# Nanobody substitutions against a ribonuclease P protein

The target is the ribonuclease P protein component from Actinomycetes.

Target sequence: MLDHGQRIHRSADFGAAIRRGRRVSRGGLVMHVQERIGRSEPTRCGFVVSKSVGGSVVRHRVTRQLRHLCHDHYASFAPGSIVVVRALPSAATHSFSQLSANFESILEKFRNGRPRGN

Starting nanobody, numbered sequentially: EVQLVESGGGLVQAGGSLRLSCAASGFDIEDWNNYWYRQAPGKEREWVAAILLIFGPYYADSVKGRFTISRDNSKNTVYLQMNSLKPEDTAVYYCNVVRALSPRKTYDYWGQGTQVTVSS

In silico complex, binder last:
Amino acid sequence: MLDHGQRIHRSADFGAAIRRGRRVSRGGLVMHVQERIGRSEPTRCGFVVSKSVGGSVVRHRVTRQLRHLCHDHYASFAPGSIVVVRALPSAATHSFSQLSANFESILEKFRNGRPRGN
Amino acid sequence: EVQLVESGGGLVQAGGSLRLSCAASGFDIEDWNNYWYRQAPGKEREWVAAILLIFGPYYADSVKGRFTISRDNSKNTVYLQMNSLKPEDTAVYYCNVVRALSPRKTYDYWGQGTQVTVSS
Repeated sequence: MLDHGQRIHRSADFGAAIRRGRRVSRGGLVMHVQERIGRSEPTRCGFVVSKSVGGSVVRHRVTRQLRHLCHDHYASFAPGSIVVVRALPSAATHSFSQLSANFESILEKFRNGRPRGN
Repeated sequence: EVQLVESGGGLVQAGGSLRLSCAASGFDIEDWNNYWYRQAPGKEREWVAAILLIFGPYYADSVKGRFTISRDNSKNTVYLQMNSLKPEDTAVYYCNVVRALSPRKTYDYWGQGTQVTVSS
């Protein structure tokens, strides 16, 4: 029950981030980010790569590439954040370089939407 | 060496305003998540406001509409503008910066705090 209950809570967190988090899409990727101020938990990334993206081999490759990108950009997210990255069907034909560029463009769009300090 | 120096605290009458500053040295404040916390005597420290790397600003419900967090990257400084102050805002206010490189590698620095006292 404890580990199962923890999974249920994490699943609900992903659902809440999709419904209530900020959302940006670019070039076959959709990212949802929910900031959770005051949480000491590590930032968590989740990935949605449905059968519409392709077969099992393609989905595994895309998921692995997105996991790598979340790791590479981990410092962009505040502690306690829930990040969900969805791949759209067009992502199946993108190189890692293209996925990376779209991921970075999403982060830049989020940054440009926040108030500047000067 | 990393330092955060708060200033701008003091004694003010209810309804008044104060502007707190948090000057950072040893790192670029724009690369970190920036927070203000406060702690009243005998109470747990509570979050007040945040300006994050890709989001913000955010405010605790108790200060929303009265307080404004801002950042001036050219001065490497974070501000907290506090308007319509109430006696319950009396606390030591702390500047906090956090940068997480991975789940197991997080840098977390705090200033010394600055006292804000709001008289009725």

All structures and binding effects described here are computed predictions, not measurements.

## CDR2 at positions 52 and 53

The first variant is L53->F. Binder L53 rests against target S76, and its backbone hydrogen-bonds to target R114. The predicted effect is strongly negative. No reliable binding pose emerges, so the starting design remains the running best. The starting interface may accommodate a rigid ring poorly here.

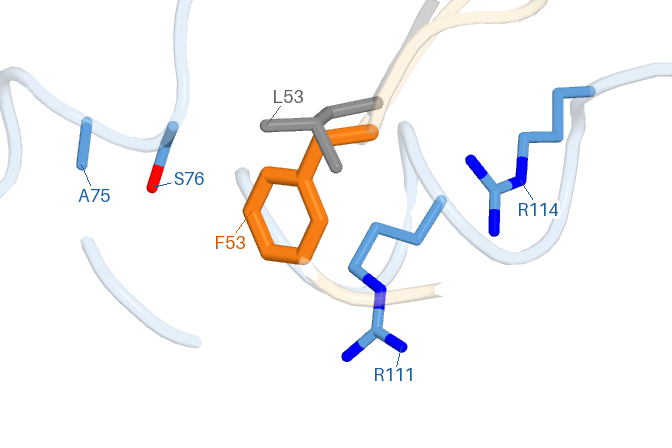
Binder L53->F near target A75, S76, R111 and R114, with the old side chain in gray, the new one in orange and target residues in blue. Only one of the repeated predictions is pictured each time, with dashes for its possible hydrogen bonds; the text counts only contacts that most of the models share.

L52->W replaces a leucine that lies against target E35, I37 and A78 and makes a backbone hydrogen bond to target R114. This substitution is predicted to be highly damaging. The complex cannot be modelled with confidence, perhaps because the indole is too large to fit among these residues.

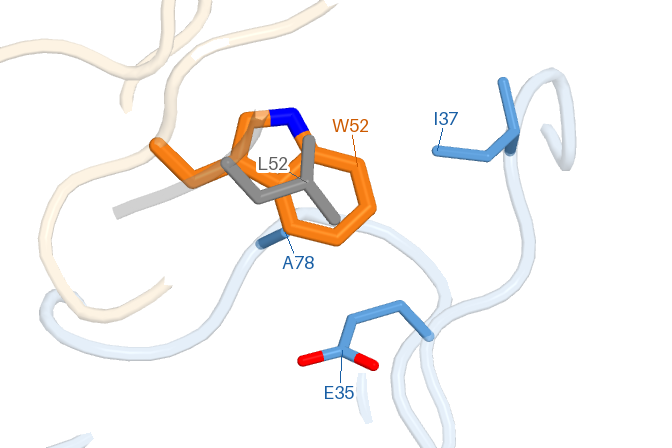
Binder L52->W beside target E35, I37 and A78.

L53->W again changes the leucine next to target S76 and R114. The variant is expected to be a much weaker binder. Its placement is uncertain, as with phenylalanine, suggesting that aromatic bulk here suits the starting design poorly.

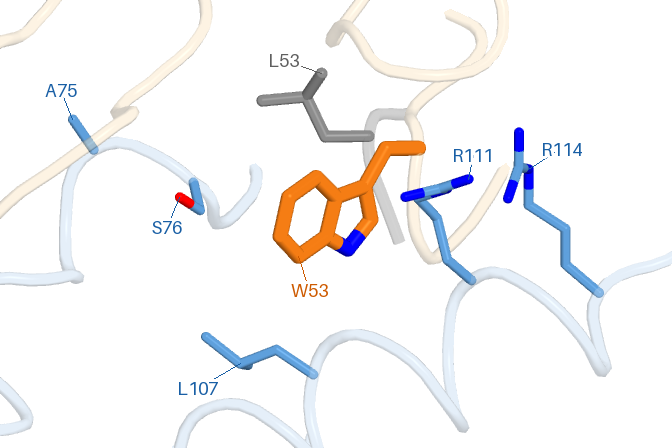
Binder L53->W with target A75, S76, L107, R111 and R114.

## CDR3 and the CDR2 glycine

In CDR3, P103->Y alters a proline that sits against target P42 and Y74. The substitution is predicted to be very harmful, and the model finds no convincing pose. Proline restricts the backbone, so the change may loosen the loop as well as add bulk.

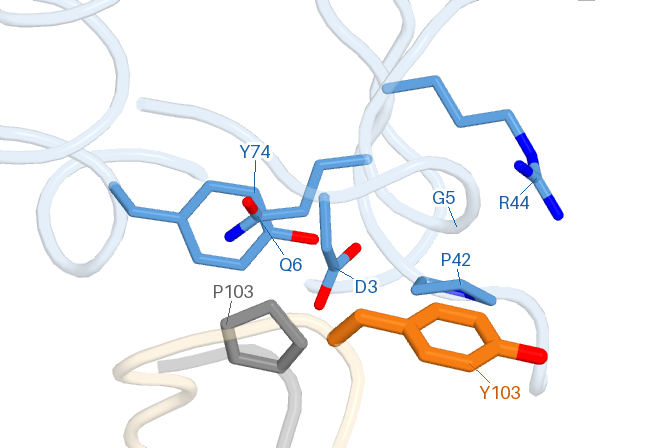
Binder P103->Y near target Q6, P42, R44 and Y74.

V98->L lengthens a binder side chain that contacts target P79. The predicted effect is negative. Leucine meets the same proline and gains no other partner. The contacts do not explain the loss, although the more compact valine may fit better.

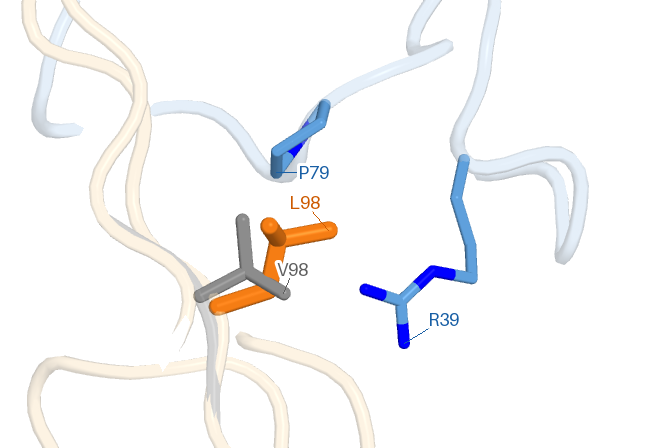
Binder V98->L beside target R39 and P79.

Binder S102 only grazes target Y74, and S102->L makes it larger and hydrophobic. A much weaker binder is expected. No dependable pose results, possibly because leucine crowds this part of the loop.

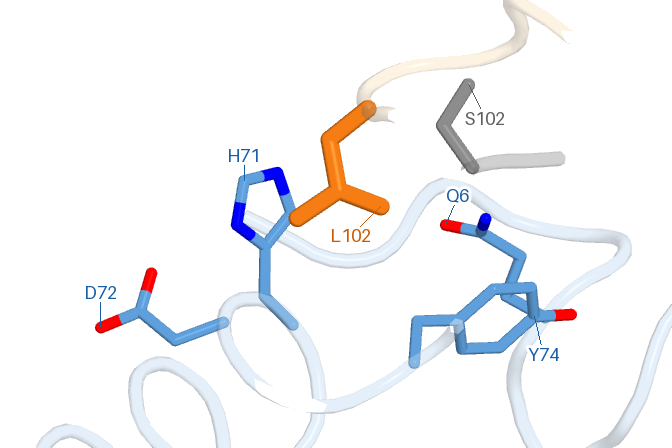
Binder S102->L with target Q6, H71, D72 and Y74.

G56->N adds a side chain to a CDR2 residue that lightly brushes target R114 and P115. It is predicted to be severely damaging, and the nanobody's position becomes uncertain. The loop may need a backbone shape or close approach that glycine permits most easily.

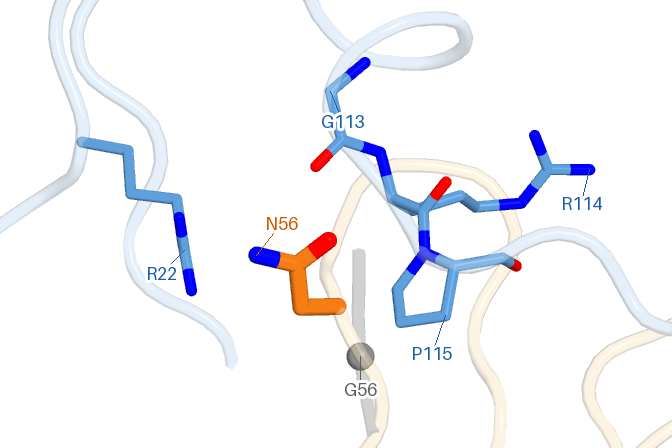
Binder G56->N, laid onto the earlier design's pose, near target R22, G113, R114 and P115.

A100->V enlarges a CDR3 alanine that lies against target Y74. This substitution is predicted to be harmful. Valine keeps that contact and reaches target P79, while binder Y58 gains a hydrogen bond to target E35 but loses contact with target I37. These distant changes suggest that the branched side chain shifts how the nanobody sits.

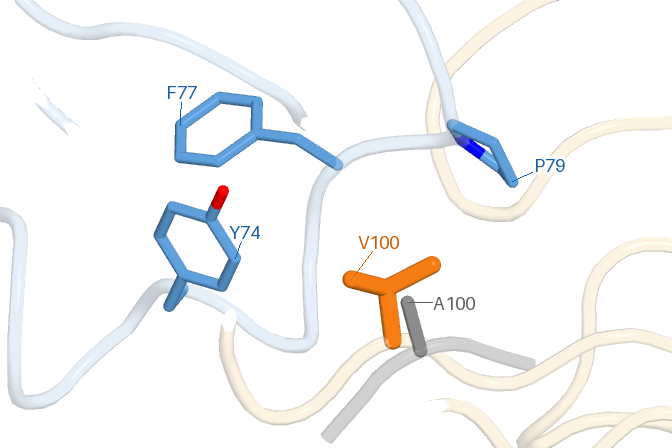
Binder A100->V among target Y74, F77 and P79.

## The tip of CDR2

I54->L changes a binder residue that contacts target F77 and the helix residues F110 and R111. The predicted effect is strongly positive, and this variant becomes the running best. Leucine packs against target F77 and L107, and binder Y58 gains a hydrogen bond to target E35. The two side chains are isomers, so shape probably matters most: branching farther from the backbone may let leucine settle better into this hydrophobic patch.

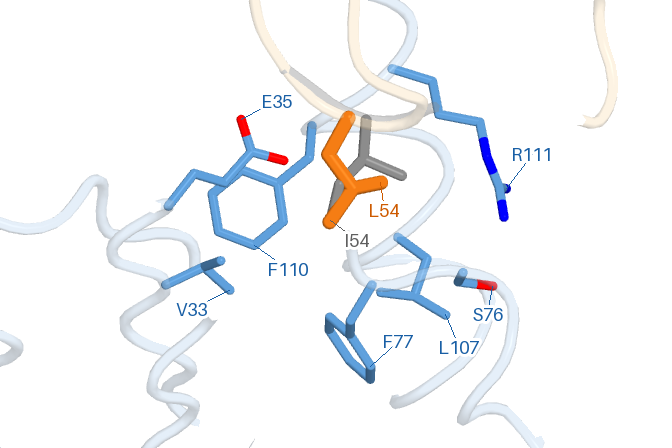
Binder I54->L with target F77, L107, F110 and R111.

With L54 carried forward, F55->Y adds a hydroxyl to a ring that touches target R22, V33, E35 and F110. The variant is expected to be a weaker binder than the running best and is dropped. Tyrosine retains V33 and E35 but loses R22 and F110, while binder L54 picks up target S76. The hydroxyl may push the ring out of its preferred seat.

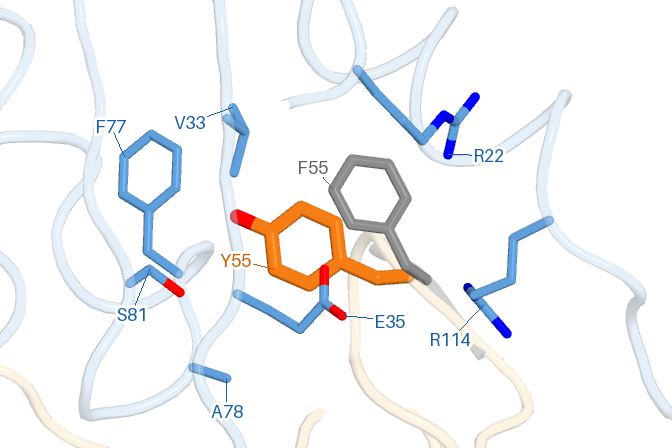
Binder F55->Y near target R22, V33, E35 and F77.

## The flanks of CDR2

L52->T places a smaller, polar residue where binder leucine meets target E35, I37 and A78 in the starting design. It is predicted to be advantageous and joins L54 in the running best. Threonine gives up I37 but keeps E35, A78 and the backbone bond to target R114, and it adds a hydrogen bond to E35. Binder P103 also gains contacts with target G5 and Q6. A small hydroxyl-bearing residue plausibly suits the glutamate better than either leucine or tryptophan.

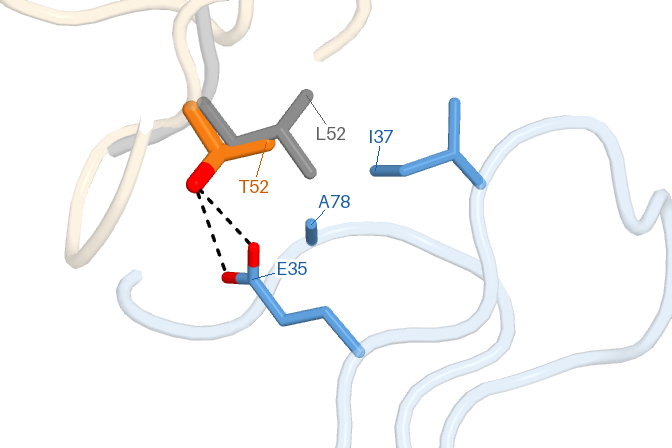
Binder L52->T beside target E35, I37 and A78.

P57->T replaces a binder proline that rests on target P115. The substitution is predicted to be helpful, so the running best now carries T52, L54 and T57. Threonine makes no persistent target contact. Binder T52 loses its backbone bond to target R114, and binder P103 loses target G5 and Q6. These losses do not explain the gain, but removing proline's constraint may let CDR2 relax.

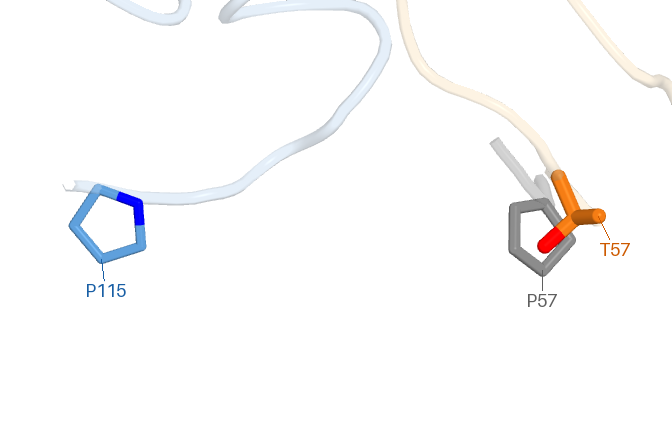
Binder P57->T near target P115.

Y58->A removes a binder ring that hydrogen-bonds to target E35 and lies against E35 and I37. The change is predicted to be harmless but brings no gain, so tyrosine stays. Alanine only skims I37, and binder A50 also loses contact with that residue. The tyrosine thus appears dispensable, perhaps because binder T52 also bonds to E35.

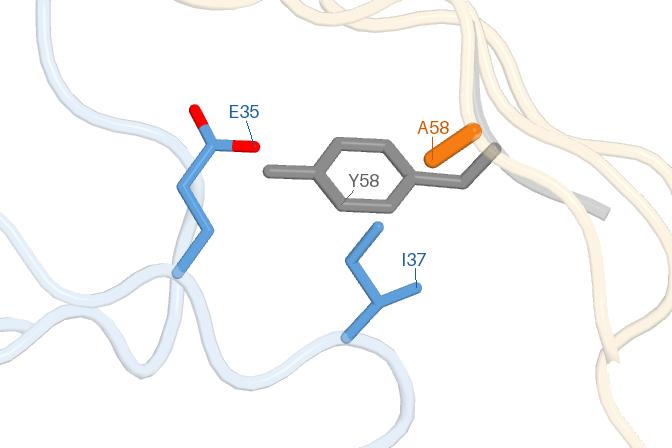
Binder Y58->A with target E35 and I37.

## Residues facing the target's Y74–S76 segment

In CDR3, L101->M changes a residue in marginal contact with target H71, Y74 and A75. The predicted effect is neutral, and the running best is unchanged. Methionine touches the same residues just as lightly, so the position probably contributes little with either side chain.

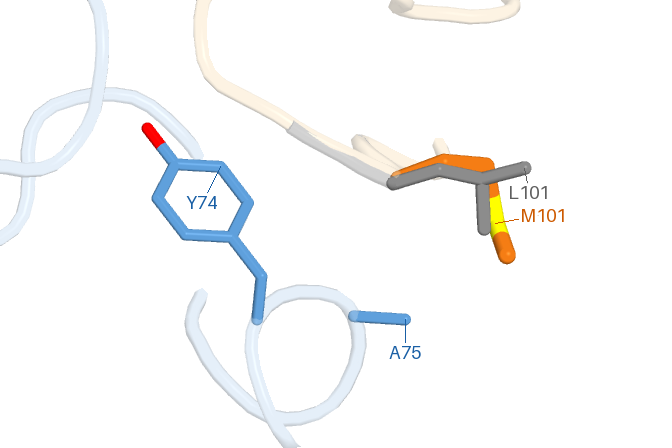
Binder L101->M near target Y74 and A75.

L53->F is now tested in the running best, where binder L53 only brushes target A75, S76 and R111. Here it is predicted to be tolerated, without benefit, and is not retained. Phenylalanine lies against S76 and R111, and its backbone hydrogen-bonds to target R111 and R114, while binder A50 loses target I37. The same substitution is predicted to be very harmful in the starting design. The three intervening changes may make room for the ring or steady the complex enough to absorb it.

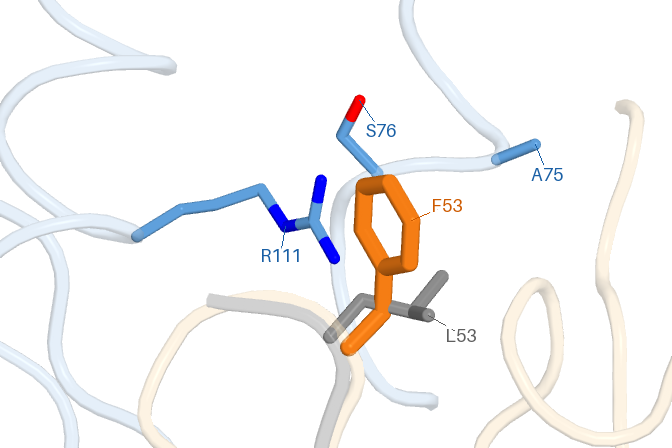
Binder L53->F with target A75, S76 and R111.

S102->G removes the side chain of a binder residue at the fringe of target Y74. Predicted binding is essentially unchanged, and serine is kept. Glycine makes the same faint contact. Together with the leucine variant, this suggests that the position needs a small residue more than a hydroxyl.

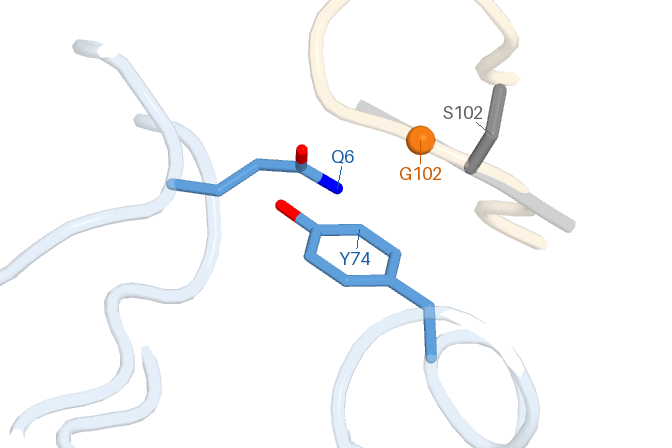
Binder S102->G near target Q6 and Y74.

## The resulting interface

The best design overall carries L52->T/I54->L/P57->T. It is expected to be a much stronger binder than the starting nanobody, and its interface is modelled with confidence.

Final sequence: EVQLVESGGGLVQAGGSLRLSCAASGFDIEDWNNYWYRQAPGKEREWVAAITLLFGTYYADSVKGRFTISRDNSKNTVYLQMNSLKPEDTAVYYCNVVRALSPRKTYDYWGQGTQVTVSS

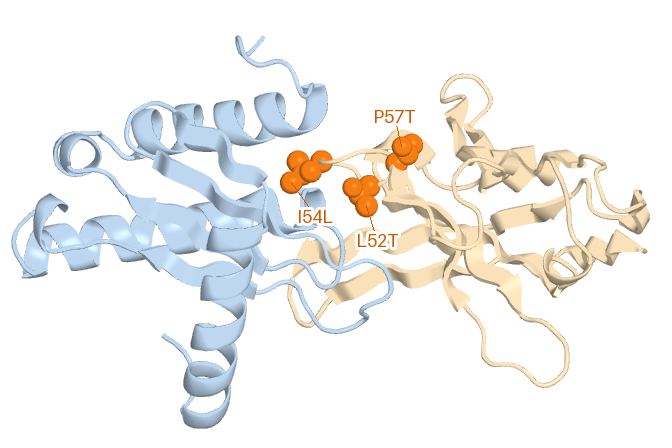
The final complex, with the target in pale blue, the binder in pale orange and the substituted side chains as orange spheres.

The predictions favor a closely fitted hydrophobic tip on CDR2. Binder position 54 prefers leucine to isoleucine and, in the final model, lies against target F77, L107 and F110. Position 55 prefers phenylalanine to tyrosine against target R22, V33, E35 and F110. Nearby, a small hydrogen-bonding threonine at binder 52 suits target E35. Glycine is favored over asparagine at 56, and threonine over proline at 57. Binder Y35, W47, A50 and Y58 cover target I37, although Y58 appears replaceable.

In CDR3, the predictions favor compact residues: binder V98 on target P79, A100 on Y74 with a backbone hydrogen bond to A75, P103 on P42 and Y74, and serine or glycine at 102. They argue against added bulk at binder positions 52, 56, 98, 100, 102 and 103. An aromatic residue at 53 is at best neutral, depending on the rest of CDR2. Across these variants, shape and suitable local chemistry appear to matter more to predicted binding than additional contacts.